# An antibody Fv against an actinomycete phospholipase C

The starting design was an antibody Fv set against two loops and the adjoining strands of a phospholipase C from Actinomycetes, possibly a single domain of the enzyme. All structures and binding outcomes here were computed, and none was tested experimentally.

Target: MHGEAVALRLGNASASSAHFAVHSGAGAPPSSVDVLGEAVVSVPVRDSYRLAVQGPDRFRFELSGSRTGEAAGVDVQARHTEHGLALELRNDGPQDITLRLRSVGHPGHEEQVRVAAGGAQPLAWPTHRGWYDVEITTPQDTTYRCRVTGRSDDARATG

Starting design: VH: EVKLEESGGGLVQPGGSMKLSCVASGFTSDSYVLNWVRQSPEKGLEWVAEILVPEDEAVTYYAESVKGRFTISSDKSKRSVYLQMNNLRAEDTGIYFCSLILNTYEYWGQGTLVTVSS VL: QAVVTQESALTTSPGETVTLTCRSSTGAITKKTSLNWVQEKPDHLFTGLIGGVTIRVPGVPARFSGSLIGDKAALTITGAQTDDEAIYFCALITDDGIVFGGGTKLTVL

Folding the sequences together gives this model.
């Protein structure tokens, strides 16, 4: 997340278009985008930000933080794969950051991942019956919170 | 403090029906997984059924031994999960526990005894 | 179809360190495996101790820890106490349900 706006990369690996609703808070109406492949949506923010994205397959992405916080350069990408959920944790900030990932409400996993300044870390995340609900925080920036929720749509999700 | 309390057990004849309840409190998450697990001397701990409780869609799963006979359901307004048991058999006898999985933590109730006997 | 295997019984003494193990027939247990340790005391009092292989449930005494030993999950009690005498179950949470081990009866003499 950079500059005076938060850039959201919305991806759809399927052959059909996917609908996303983007909520910027503060009572503003949500904006919508249909995505085939990839789209980037820039959301203007103030010093503090709170965003929500709603997509297909019960996908929800929540992000809050501060433009001046130590996690301001953190970028979390989530993709569905044939094996479940793949995360990419990027740090475009000037300092190494330790991210704490925790499953919420589901049988799951907890992990801390250090992401070097300017670096990235791919991470496969375990799902339960295809469901995932992952909260990402850091002790280095208590304003930062990212939550990724959804369900992968492959054979594992049918039980 | 997470608390789970089961009720509804007792004595029932083979072929009969019984409904168990589990009341869960002490947590704020709106997404959770609850399981029914039973214990018997012959089989030890045995998983029976699971309910995934997202707000607008509950998804259920069953052990093969109970499919078609047992139904797990929820009532969010009462923070309750139920296990409807039909066509009961002697091998269904045991202590039935609800088990809540929240984050990585597993919580258990104190159990309710179900005895299926003529 | 998974089978979870545990020692049937172990004996230790107060103050000693004891380690219980848990093996899955479906493959190696890793830090990402949904595997829990649960304690049973009389009368059918079940308490979750460890979730996600290594993570202590809040309120569980620090003497209980979860780890990996090779391909197996391990529950270690450092400085066993007489009230740790119990049956300890390993629970593997899968997409086909929960698979429990047979339990390890720990005796503290």
């Amino acid at each position: 997340m950079h500059g005076e706006a938060v850039a959201l990369r919305l991806g759809n690996a399927s052959a059909s278009s996917a609908h996303f609703a983007v909520h910027s808070g503060a009572g503003a109406p949500p904006s919508s985008v249909d995505v085939l492949g990839e789209a980037v949506v820039s959301v203007p923010v103030r010093d503090s930000y709170r965003l929500a994205v709603q997509g297909p397959d019960r996908f929800r992405f929540e992000l809050s933080g501060s433009r001046t916080g130590e996690a301001a350069g953190v970028d979390v990408q989530a993709r569905h794969t044939e094996h479940g959920l793949a995360l990419e944790l990027r740090n475009d900030g000037p300092q190494d950051i330790t991210l704490r990932l925790r499953s919420v409400g589901h049988p799951g996993h907890e992990e801390q991942v250090r992401v070097a300044a300017g670096g990235a870390q791919p991470l496969a995340w375990p799902t339960h019956r295809g469901w995932y609900d992952v909260e990402i925080t850091t002790p280095q920036d208590t304003t930062y919170r990212c939550r990724v929720t959804g369900r992968s749509d492959d054979a594992r999700a049918t039980g | 403090e997470v608390k789970l309390e089961e009720s509804g057990g007792g004595l029932v004849q083979p072929g009969g029906s019984m409904k168990l309840s589990c009341v869960a409190s002490g947590f704020t998450s709106d997404s959770y997984v609850l399981n029914w697990v039973r214990q018997s001397p012959e089989k030890g701990l045995e998983w029976v059924a699971e309910i995934l409780v997202p707000e607008d869609e509950a998804v259920t799963y069953y052990a093969e031994s109970v499919k078609g006979r047992f139904t797990i359901s929820s009532d969010k307004s009462k923070r309750s999960v139920y296990l409807q048991m039909n066509n009961l058999r002697a091998e269904d006898t045991g202590i039935y526990f609800c088990s809540l999985i929240l984050n990585t933590y597993e919580y258990w109730g104190q159990g309710t005894l179900v005895t299926v006997s003529s | 179809q998974a089978v979870v295997t545990q020692e049937s019984a172990l004996t230790t003494s107060p103050g000693e360190t004891v380690t219980l193990t848990c093996r899955s027939s479906t493959g190696a247990i890793t830090k990402k495996t949904s595997l829990n340790w649960v304690q049973e005391k009389p009368d059918h009092l079940f308490t979750g101790l460890i979730g996600g292989v290594t993570i202590r449930v809040p309120g569980v005494p620090a003497r209980f820890s979860g780890s990996l030993i090779g391909d197996k999950a391990a529950l270690t009690i450092t400085g066993a106490q007489t009230d740790d005498e119990a049956i300890y179950f390993c629970a593997l949470i899968t997409d086909d349900g929960i698979v429990f081990g047979g339990g390890t009866k720990l005796t503290v003499l």

Residues are numbered sequentially along each chain, not by an antibody convention. Heavy-chain Val33 and Ile101 and light-chain Ile93 gathered around target Pro107. In the other loop, target Arg129 formed a salt bridge with heavy-chain Glu50 and lay against heavy-chain Tyr61 and light-chain Asp95. Light-chain Lys31 paired with target Glu111, and heavy-chain Asp56 and Glu57 with target Arg58.

Each step put one mutation into the incumbent, the best design up to that point, and was judged against it.

## CDR-H1 and CDR-L1 around target Gly105 and Pro107

Step 1 was heavy-chain Y32F, at a tyrosine that only grazed target Gly105. The prediction was no change in binding, so the starting design stayed. Phenylalanine grazed the same glycine, suggesting that the hydroxyl had contributed little.

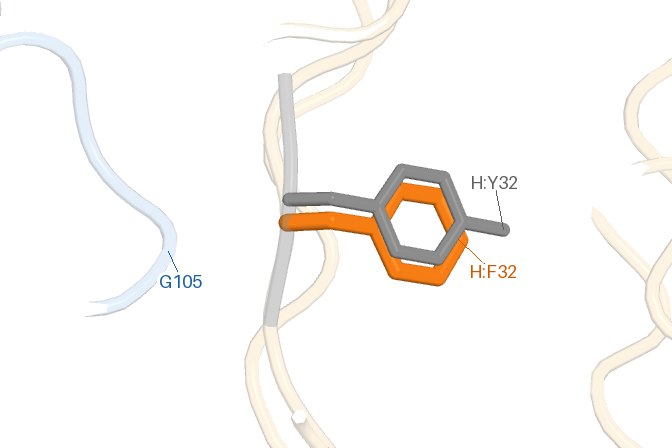
Heavy-chain Y32F beside target Gly105, with the old side chain in gray, the new one in orange and the target in blue. Dashes in these pictures mark polar contacts in a single prediction; a bond that most other predictions lack is treated as absent in the text.

Step 2, light-chain S34L, replaced a serine in marginal contact with target Pro107 and Gly108. The modelled interface was more stable, and this became the incumbent. Leucine packed against both residues and reached target Pro126 and His128, while light-chain Ile93 also met His128. A nonpolar side chain of this length probably filled space between the two target loops that serine had left open.

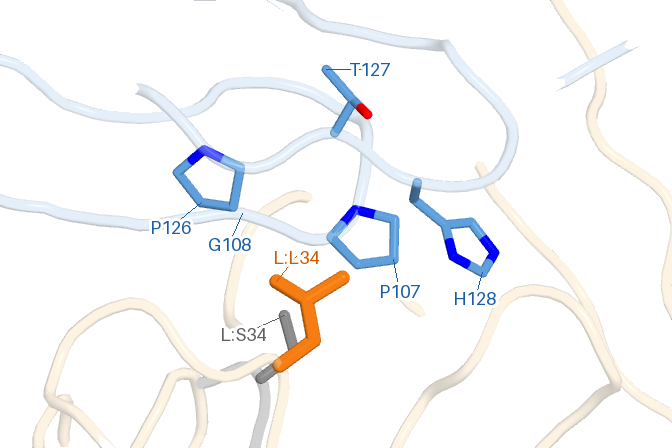
Light-chain S34L with target Pro107, Gly108, Pro126 and His128.

In step 3, light-chain L34G removed the side chain spanning those loops. The change was predicted to impair binding, and leucine was kept. Glycine barely reached target Pro107, and several heavy-chain contacts also lapsed, supporting the idea that this space needed filling.

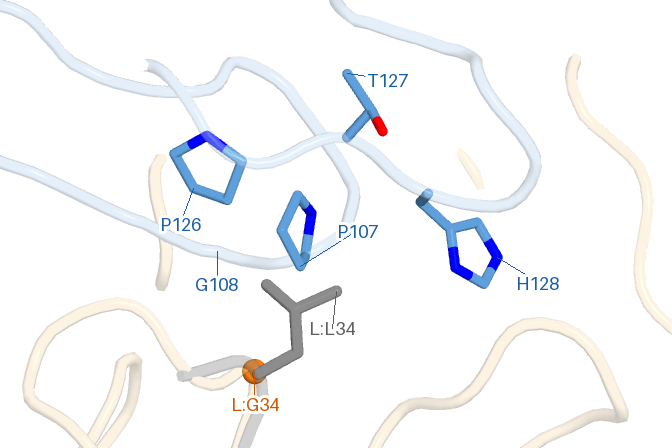
Light-chain L34G with target Pro107, Gly108, Pro126 and His128.

## The heavy chain along target Arg102 to His106

Step 4 was heavy-chain L102M, in CDR-H3, where leucine just brushed target Gly105. It gave no change in predicted binding and was set aside. Methionine was equally peripheral, and the contacts that shifted elsewhere had no evident net effect.

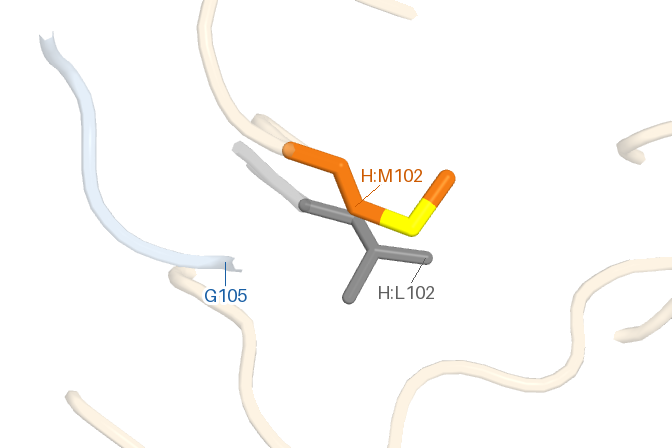
Heavy-chain L102M beside target Gly105.

Step 5, heavy-chain S31Q, lengthened a residue that was hydrogen-bonded to target His106. The modelled interface was about as stable as before, so serine stayed. Glutamine kept that bond and added one to target Asp133. A neutral hydrogen bond may gain little when it merely replaces bonds to water.

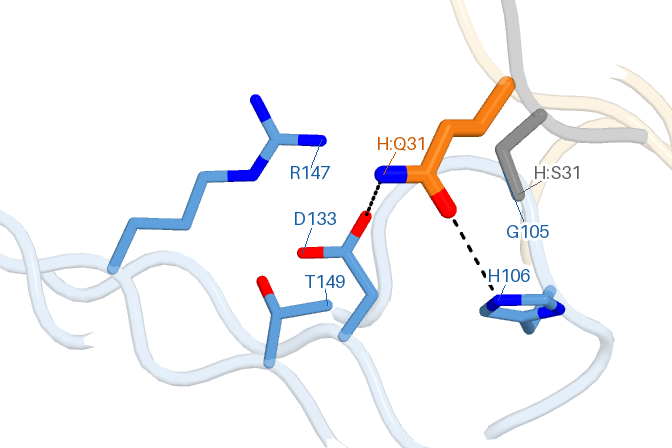
Heavy-chain S31Q with target His106, Asp133 and Arg147.

Step 6 was heavy-chain N103L. The asparagine hydrogen-bonded to target Arg102, rested on target Ser103 and made a backbone-to-backbone bond with target Gly105. The swap severely impaired predicted binding and was rejected. The complex could no longer be modelled with confidence, leaving no new contacts to interpret. Leucine is similar in size but has no side-chain donor or acceptor, so the amide was probably important in holding CDR-H3 against this polar stretch.

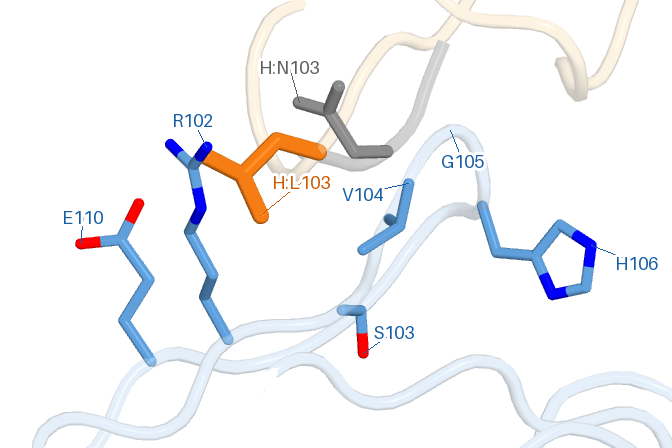
Heavy-chain N103L with target Arg102, Ser103 and Gly105.

## CDR-L3 and CDR-L1 near target Arg129 and His109

Step 7, light-chain G97V, changed a glycine at the fringe of target Arg129. The result was a worse predicted binder and was dropped. Valine remained at the fringe, and heavy-chain Asn103 even gained a bond to the backbone of target Val104, so the contacts do not explain the loss. The loop may need a conformation that glycine adopts more easily.

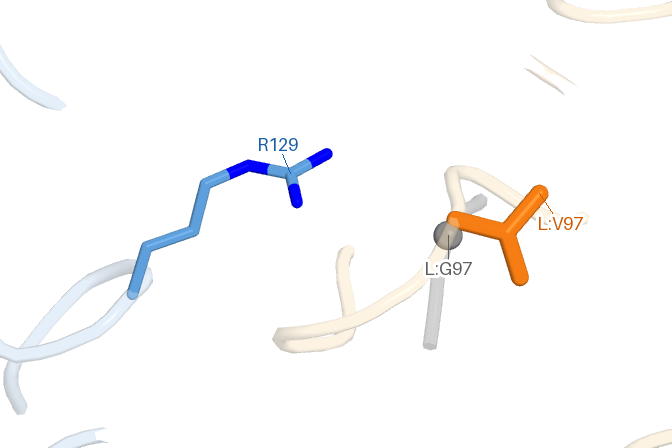
Light-chain G97V beside target Arg129.

Step 8 was light-chain K32S. The lysine lay against target His109 and Pro126 and hydrogen-bonded to the backbone of target Ala124. The computed interface was about as stable afterwards, and the incumbent stood. Serine kept the packing without the hydrogen bond, implying that neither that bond nor the positive charge was essential.

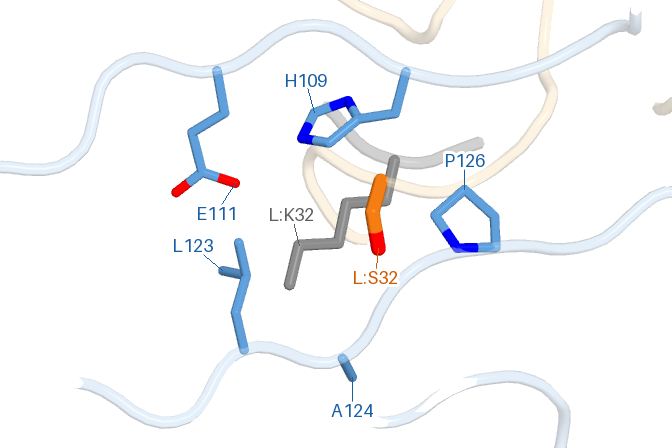
Light-chain K32S with target His109, Ala124 and Pro126.

Step 9 replaced the same lysine through light-chain K32I. The mutation boosted predicted binding and joined Leu34 in the incumbent. Isoleucine packed on target Ala124 as well as His109 and Pro126. This largely nonpolar patch seemed to suit a compact hydrocarbon better than lysine or serine, even though heavy-chain Ser31 lost its bond to target His106 and heavy-chain Glu50 lost some packing.

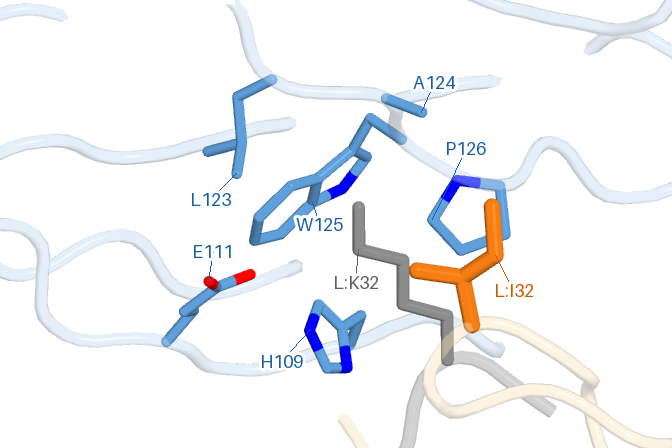
Light-chain K32I with target His109, Ala124 and Pro126.

## The target surface from Gly105 across to His128

Step 10 tried heavy-chain Y32F in the updated design, where the tyrosine still only skimmed target Gly105. No change in binding was predicted, and tyrosine stayed. Phenylalanine's contact was just as slight, as in step 1.

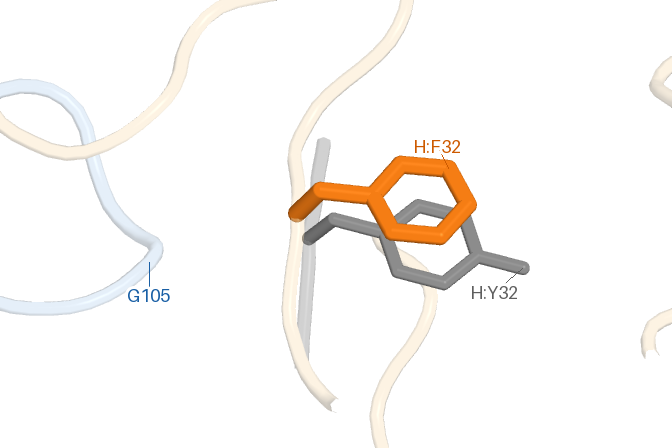
Heavy-chain Y32F next to target Gly105.

Step 11, light-chain I32M, replaced the isoleucine lying on target His109, Ala124 and Pro126. The modelled interface was less stable, so isoleucine was retained. Methionine kept His109 and Pro126 but traded Ala124 for target Trp125. Hydrophobicity alone was apparently insufficient, and the shorter, stiffer branched side chain probably fitted better.

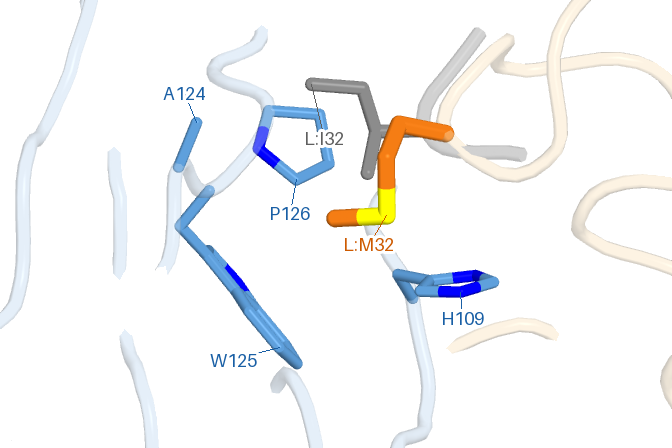
Light-chain I32M with target His109, Ala124, Trp125 and Pro126.

Step 12 was light-chain I93V, trimming a residue packed against target Pro107. It did not alter predicted binding and was not adopted. Valine held on to Pro107 and also touched target His128, so either branched side chain appeared adequate.

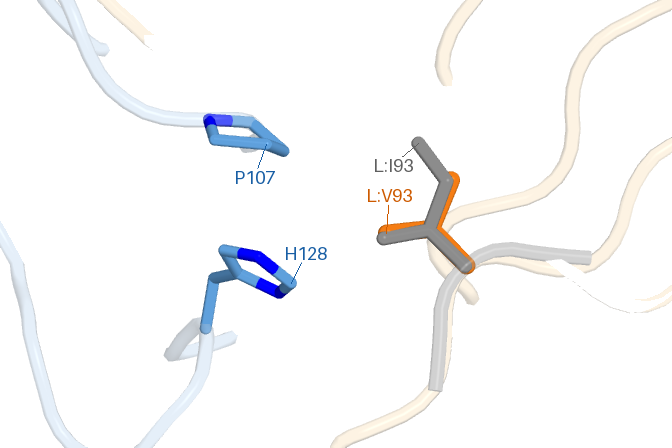
Light-chain I93V with target Pro107 and His128.

Step 13, light-chain L34F, enlarged the residue sitting among target Pro107, Gly108, Pro126 and His128. This was a worse binder in the prediction, and leucine stayed. Phenylalanine kept those contacts and added target Thr127, but light-chain Ile32 came off target Ala124. The ring may have crowded its neighbor. With serine and glycine also inferior, the site seemed to favor an intermediate size.

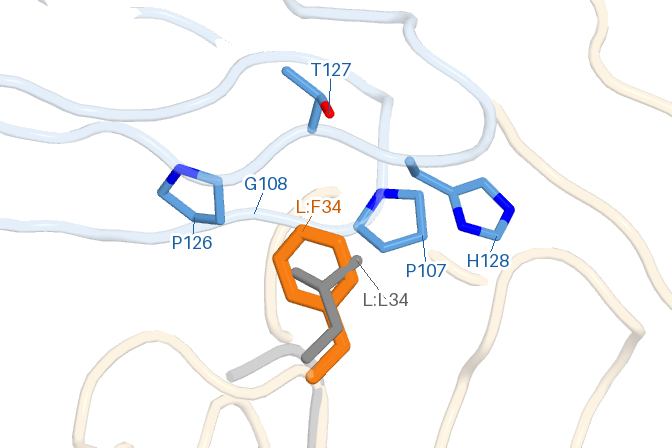
Light-chain L34F with target Pro107, Gly108, Pro126, Thr127 and His128.

## The heavy-chain loops near target Asp133, Trp131 and Glu110

Step 14 was heavy-chain S31K, at a serine that by then only brushed target Gly105. The interface was predicted to be more stable, and the mutation entered the incumbent. Lysine formed a salt bridge with target Asp133, although it also approached the like-charged target Arg147. Glutamine had reached the same aspartate without benefit in an earlier background, which suggests that the charge pairing mattered and outweighed the repulsion.

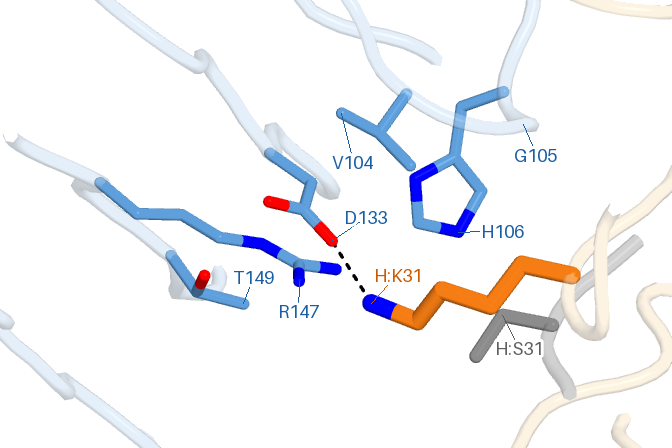
Heavy-chain S31K with target Gly105, Asp133 and Arg147.

Step 15, heavy-chain P54D, changed a CDR-H2 proline that no longer had a steady target contact. Predicted binding was unaltered, and proline was kept. Aspartate hydrogen-bonded to target His106 and packed against it and target Trp131. Meanwhile, heavy-chain Asn103 lost a bond to the backbone of target His109, and light-chain Ile93 left target Pro107. Gains and losses around the interface may have cancelled.

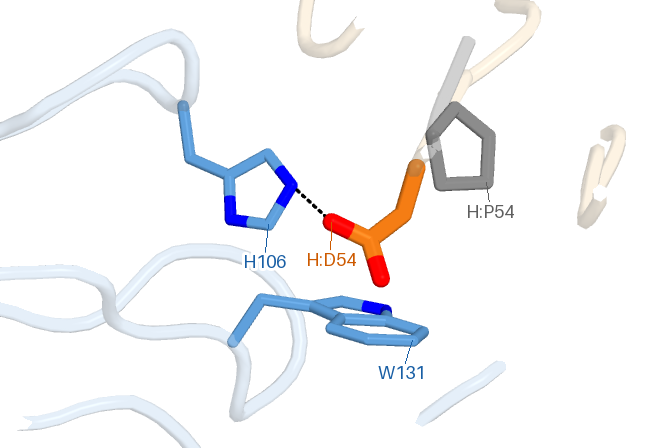
Heavy-chain P54D with target His106 and Trp131.

Step 16 was heavy-chain Y105D, at a tyrosine scarcely touching target Glu110. The prediction was no change in binding, and the incumbent stood. Aspartate made no persistent target contact, so its charge was presumably too far from the glutamate to matter.

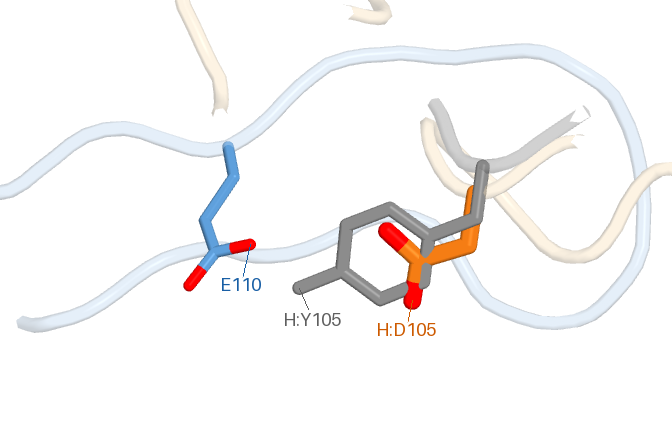
Heavy-chain Y105D near target Glu110.

## The resulting complex

The best design carried light-chain S34L + K32I and heavy-chain S31K. It was predicted to bind far better than the starting design, with a confidently modelled interface.

Final design: VH: EVKLEESGGGLVQPGGSMKLSCVASGFTSDKYVLNWVRQSPEKGLEWVAEILVPEDEAVTYYAESVKGRFTISSDKSKRSVYLQMNNLRAEDTGIYFCSLILNTYEYWGQGTLVTVSS VL: QAVVTQESALTTSPGETVTLTCRSSTGAITKITLLNWVQEKPDHLFTGLIGGVTIRVPGVPARFSGSLIGDKAALTITGAQTDDEAIYFCALITDDGIVFGGGTKLTVL

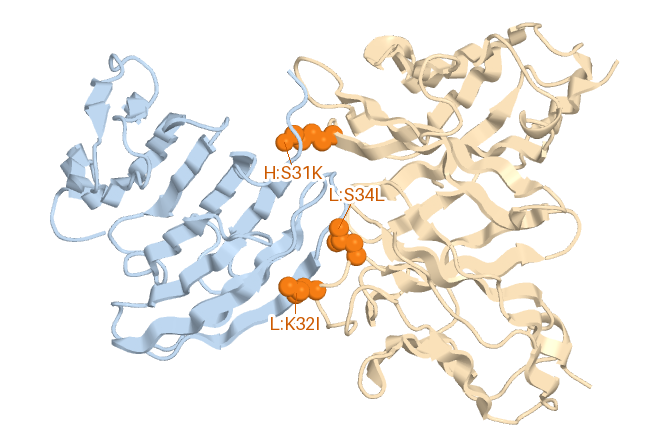
The whole final complex, with the target in pale blue, the binder in pale orange and side chains that differ from the start as orange spheres.

## What this target wants

The predictions favored well-fitted aliphatic side chains in CDR-L1: leucine at light-chain 34, between target Pro107 and Pro126, and isoleucine at light-chain 32, over target His109, Ala124 and Pro126. On the polar side, they favored lysine at heavy-chain 31, opposite target Asp133, and asparagine at heavy-chain 103, which in the final model hydrogen-bonded along the target backbone between Ser103 and His109.

Heavy-chain Val33 and Ile101 on target Pro107, heavy-chain Glu50 and Tyr61 and light-chain Asp95 around target Arg129, and light-chain Lys31 against target Glu111 also carried the interface, though none was varied. Light-chain 93 accepted isoleucine or valine, and the mutations tried at heavy-chain 32, 54, 102 and 105 made little predicted difference.

The predictions argued most strongly against leucine at heavy-chain 103, and also against glycine or phenylalanine at light-chain 34, methionine at light-chain 32 and valine at light-chain 97. Extra contacts alone were a poor guide, and the modelled gains came where a side chain's shape or charge matched the target surface facing it.